# Fitting a nanobody to an acetyltransferase, step by step

A tryptophan sits on a strand of ribosomal-protein-alanine acetyltransferase from *Pseudoramibacter alactolyticus*, and the surface around it is our target. The binder is a nanobody, numbered sequentially along its chain. All structures and outcomes here are computed, not measured, so real binding may differ.

Target sequence: MADEVLSLSFFSLRPMTRGDIAQVLTIDRAAGLIPWKETSFLQEIKNPLAHYMVIEHSSEQEQALQMVGFAGEWCVVDEAQIMKVAVLPDWQQRGLGRRLMKVMMDHARLNGCTKMTLEVKQKNHQALKLYRHLGFEIIGKREQYYPDGSNAYLMSVPL

Starting nanobody: QVQLQESGGGLVQAGGSLRLSCAASGSAFNVNFMGWYRQAPGKQREFVAISFFWSNYYAGSVKGRFTISRDNAKNTVYLQMNSLEPEDTAVYYCNVKVAGQPYWGQGTQVTVSA

Each step makes substitutions in the reference, the best design so far, and is compared with it.

## 1. Positions 33, 57 and 100

What follows from F to L at position 33, Y to F at position 57 and G to K at position 100? The design is predicted to bind far worse, so the reference stays. Without its hydroxyl, binder residue 57 loses a hydrogen bond to the target's E79. At 100, a backbone bond to the target's Y145 gives way to bonds with W36 and E119, while the binder's P102 leaves the target's W74. No single substitution can be blamed.

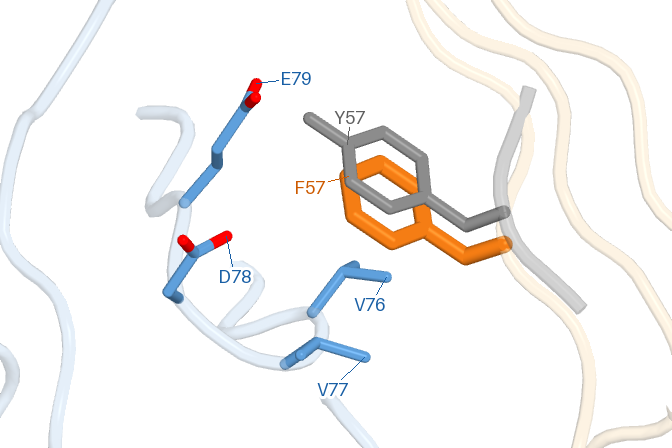
Y to F at position 57 beside the target's V76, V77 and E79, with the old side chain gray, the new one orange and target residues blue. Here and below, any dashes link polar atoms that lie close in one sampled model; the text counts only contacts that most of the models share.

## 2. Positions 50, 53 and 99

How do I to Q at position 50, F to V at position 53 and A to V at position 99 fare? Predicted binding hardly moves, and none is kept. The binder's V99 adds packing against the target's I34 and Y145, and its Q50 hydrogen-bonds to the target's Q81. Shrinking residue 53, however, gives up packing on the target's R142 and L154. Gains and losses may cancel.

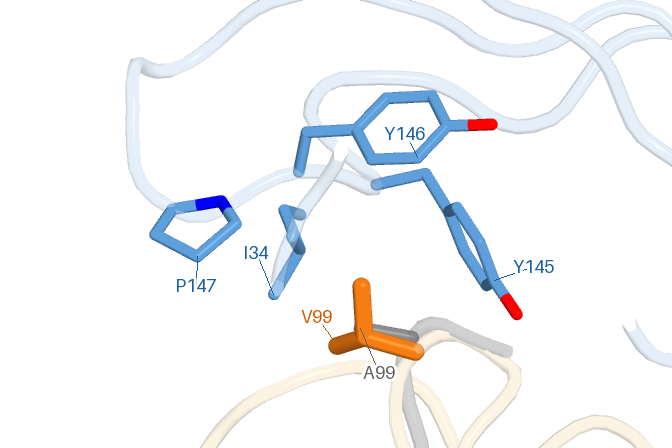
A to V at position 99, with the target's I34, Y145 and Y146.

## 3. Positions 32, 100 and 102

What about N to S at position 32, G to N at position 100 and P to G at position 102? The combination is computed to be unfavorable and is dropped. The binder's S32 and N100 both make new hydrogen bonds. But its proline lay against the target's W36, S40, E44, W74 and M83, and glycine has no side chain to fill that space, a plausible cost.

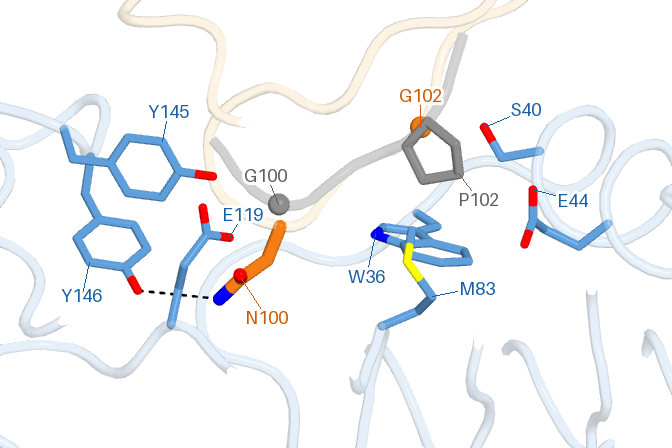
P to G at position 102 and G to N at position 100, near the target's W36, M83 and Y146.

## 4. Positions 32 and 57

Does N to S at position 32 matter alongside Y to Q at position 57? The pair is computed to be about neutral, and the reference stands. Serine bonds to the target's E119, while glutamine loses the target's V76 and E79 but keeps V77. Either the effects offset or both are small.

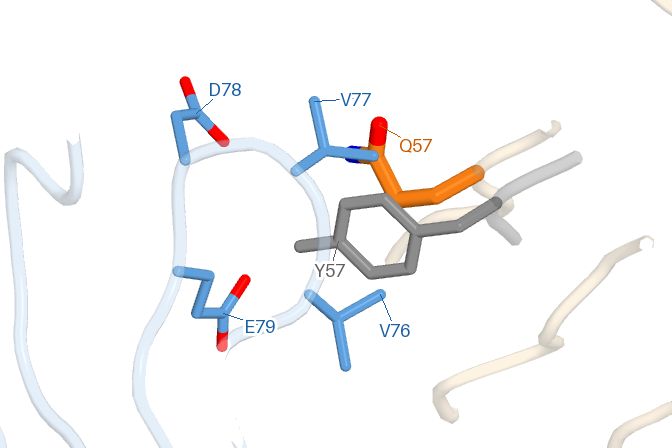
Y to Q at position 57, beside the target's V76, V77 and E79.

## 5. Positions 29, 32 and 102

What comes of F to Y at position 29, N to S at position 32 and P to L at position 102? Together they are predicted to strengthen binding, giving a new reference. The binder's Y29 makes no lasting contact, while its S32 bonds to the target's E119 and Y145. Leucine takes proline's place against the target's W36, W74 and M83, retaining the backbone bond to S40. Its nonpolar bulk probably suits these neighbors, though its contribution is not isolated.

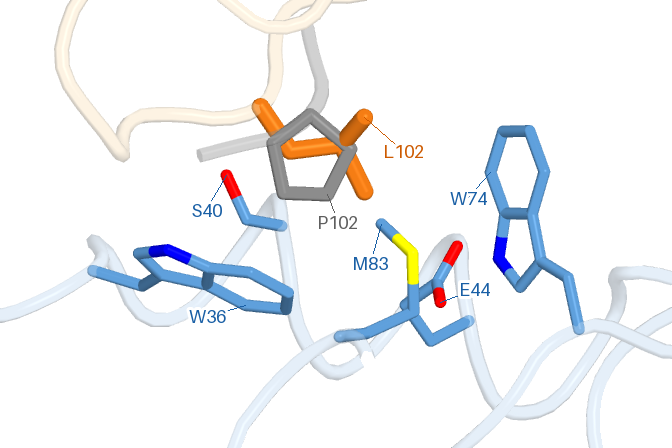
P to L at position 102, among the target's W36, W74 and M83.

## 6. Positions 33, 53 and 57

Where do F to M at position 33, F to K at position 53 and Y to S at position 57 lead? They are predicted to weaken binding greatly and are discarded. Methionine keeps the target's W74 but loses Q81 and M83, lysine only grazes its R142, and serine loses the bond to its E79. Removing these aromatic rings together probably strips away too much packing.

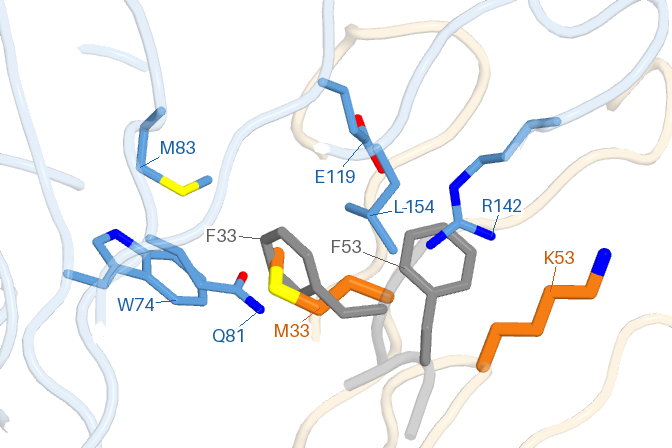
F to M at position 33 and F to K at position 53, with the target's W74, Q81 and R142.

## 7. Position 33

What does F to I at position 33 do alone? This design is predicted to bind better and becomes the reference. Isoleucine stays on the target's W74 and Q81 but leaves M83; elsewhere, the binder's W104 gains a bond to the target's E44. The contacts do not readily explain the gain. Since leucine and methionine appeared in designs predicted to bind far worse, isoleucine's branching near the backbone may matter.

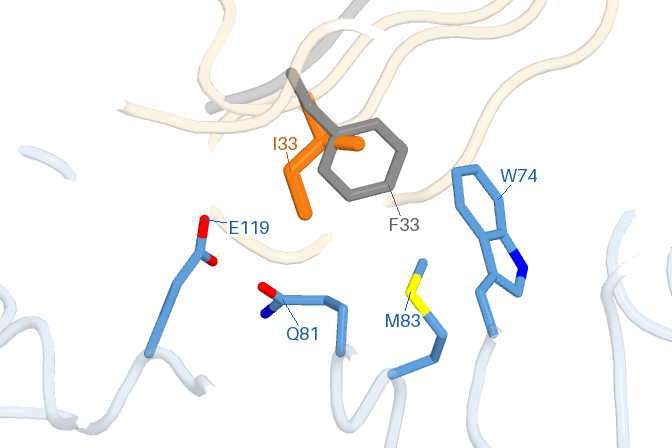
F to I at position 33, near the target's W74, Q81 and M83.

## 8. Positions 29, 30 and 32

How does the first binding loop take Y to A at position 29, N to S at position 30 and S to T at position 32? Predicted binding is much the same, so the reference remains. Binder residues 29 and 30 are at most lightly engaged here, and threonine's hydroxyl preserves serine's bonds to the target's E119 and Y145.

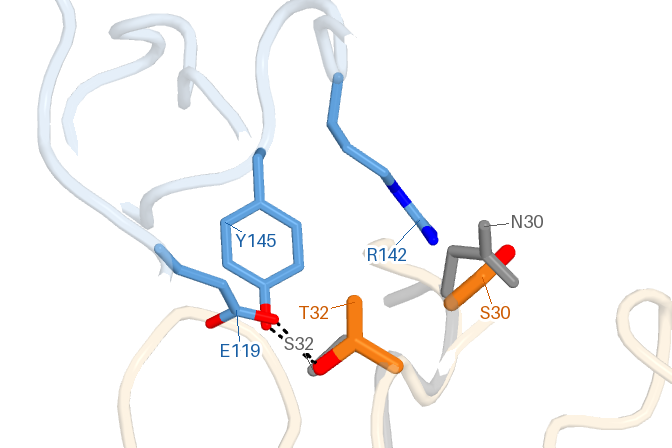
S to T at position 32 and N to S at position 30, by the target's E119, R142 and Y145.

## 9. Positions 52 and 97

What happens with F to L at position 52 and K to F at position 97? The pair is computed to be favorable and is carried forward. Leucine keeps the target's E79 and Q81 while releasing W74 and V76. Phenylalanine gives up lysine's salt bridge to the target's E119 but still packs on M83, which may prefer an uncharged neighbor. The binder's Y29 also settles against the target's Y145 and Y146, so the benefit could be indirect.

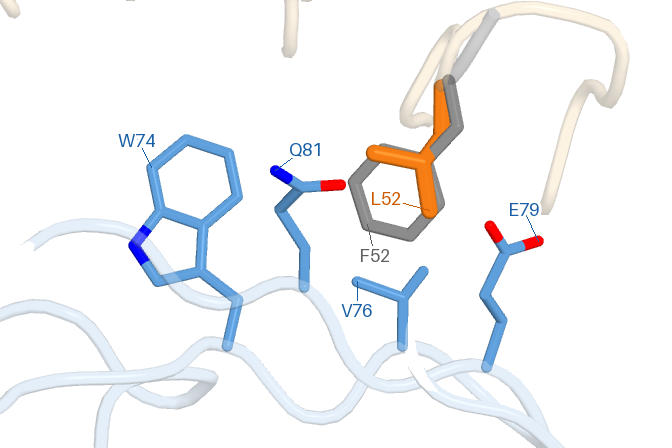
F to L at position 52, with the target's W74, V76, E79 and Q81.

## 10. Positions 52, 97 and 100

What of L to N at position 52, F to M at position 97 and G to Q at position 100? The result is predicted to bind worse and is set aside. Asparagine trades packing for a bond to the target's E79, methionine stays on its M83, and glutamine adds bonds to its E119 and Y146. Meanwhile, the binder's Y29 loses the target's Y145 and Y146. The new hydrogen bonds may not repay the lost packing.

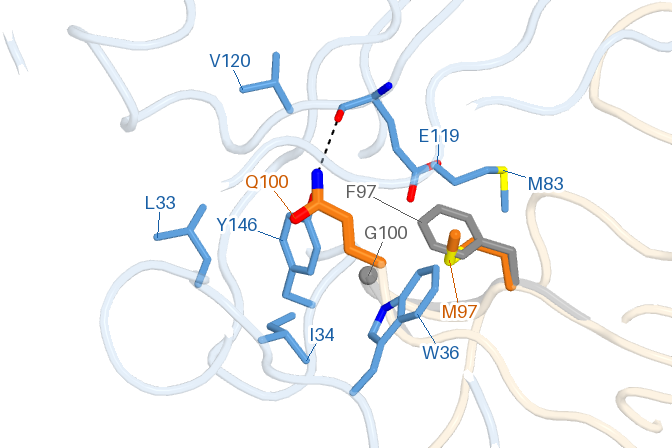
G to Q at position 100 and F to M at position 97, near the target's M83, E119 and Y146.

## 11. Position 53

Does F to R at position 53 make a difference? It is computed to be roughly neutral and is not adopted. Arginine keeps packing on the target's L154, bonds to Q81 and forms a salt bridge with E119. Pulling charged groups out of water has a cost, which may cancel the gain.

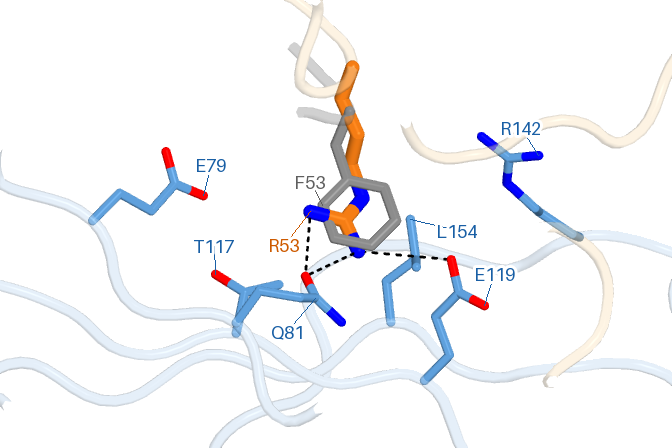
R replacing F at position 53, with the target's Q81, E119 and L154.

## 12. Position 52

How does L to M at position 52 compare? The design is predicted to bind about equally, so leucine stays. Methionine, similarly nonpolar, holds on to the target's E79 and exchanges Q81 for V76, apparently an even trade.

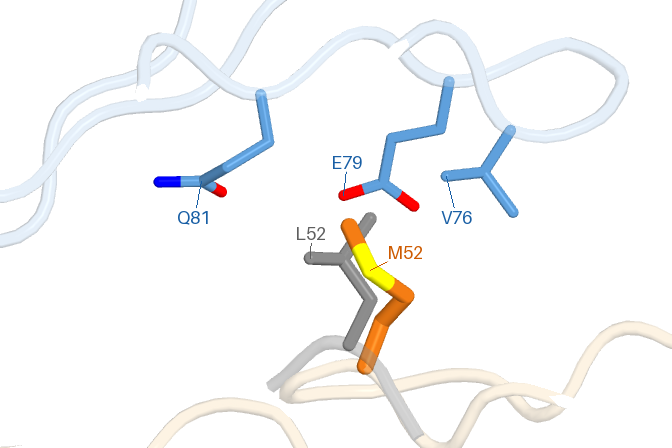
L to M at position 52, beside the target's V76, E79 and Q81.

## 13. Position 50

And I to L at position 50? Little change in binding is predicted, and isoleucine is retained. Both isomers rest on the target's V76, with leucine touching W74 instead of L49. This spot seems to accept either shape.

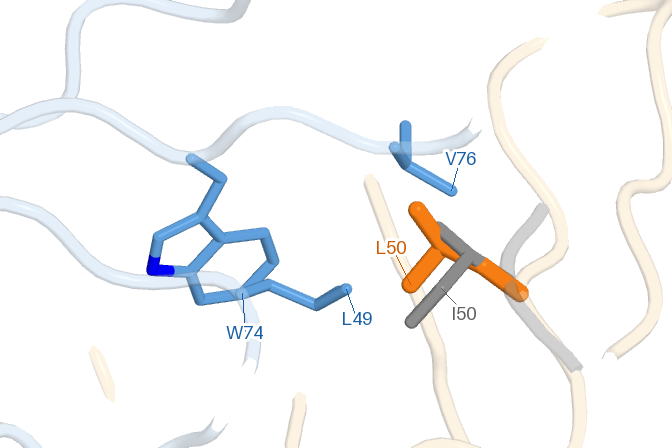
I to L at position 50, with the target's L49, W74 and V76.

## 14. Positions 29 and 95

What results from Y to A at position 29 with N to K at position 95? The pair is predicted to weaken binding, leaving the reference in place. Lysine gains a salt bridge to the target's E44, but alanine loses its Y146 and P147. Unlike in step 8, the binder's tyrosine is engaged in this reference, so removing it may now cost more. A charge beside the target's W74 could also hurt.

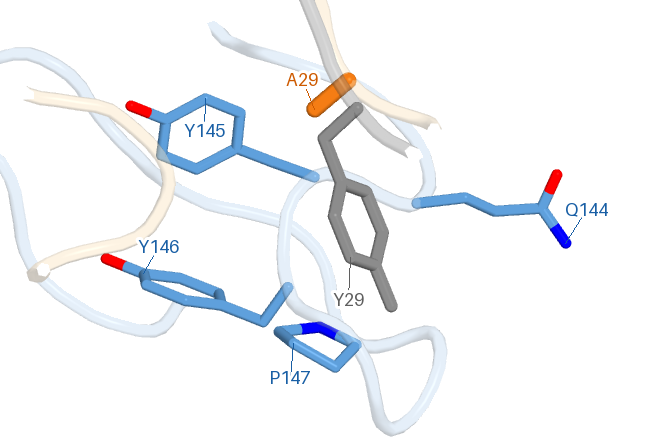
Y to A at position 29, by the target's Y145, Y146 and P147.

## 15. Position 55

What does S to N at position 55 bring? Predicted binding is essentially unchanged, and serine stays. Asparagine reaches the target's E79, which serine only brushes, but this hydrogen bond may merely replace one with water.

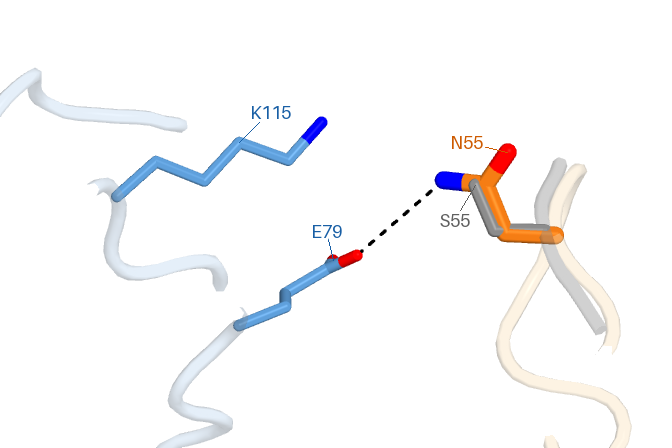
S to N at position 55, near the target's E79 and K115.

## What this target wants

The best design comes from step 9 and carries the substitutions of steps 5, 7 and 9. It is predicted to bind far better than the starting nanobody, with a confidently modelled interface.

Final nanobody: QVQLQESGGGLVQAGGSLRLSCAASGSAYNVSIMGWYRQAPGKQREFVAISLFWSNYYAGSVKGRFTISRDNAKNTVYLQMNSLEPEDTAVYYCNVFVAGQLYWGQGTQVTVSA

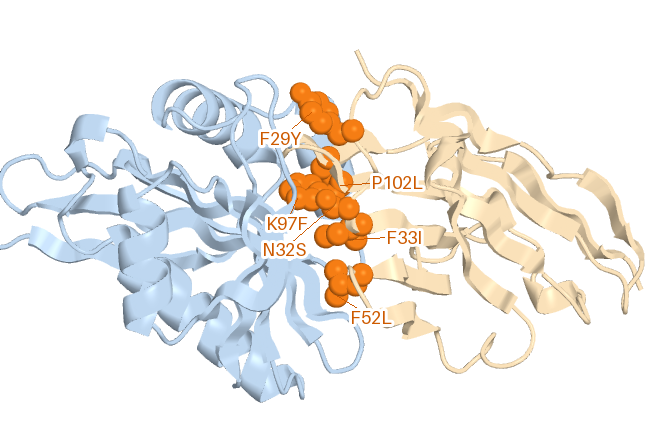
The final complex, with the target pale blue, the binder pale orange and side chains that differ from the start as orange spheres.

The predictions favor nonpolar side chains around the target's W36, W74 and M83: the binder's I33, F97 and L102, of which only I33 is tested alone. They also favor designs with a small hydroxyl side chain at binder position 32 for the target's E119 and Y145, and tyrosine at 29 against its Y145 to P147 loop. Leucine or methionine serves at 52, while 50 and 53 are fairly tolerant. The binder's Y57 covers the target's V76 and V77, and framework residues Y37, R45 and W104 meet the stretch from its Q43 to L49.

The predictions argue against emptying position 102 or removing the rings at 33, 53 and 57 together. Glycine at 100 is the cautious choice, since every replacement, always made with other substitutions, appears in a design predicted to bind worse. An added hydrogen bond or salt bridge alone brings no clear predicted gain.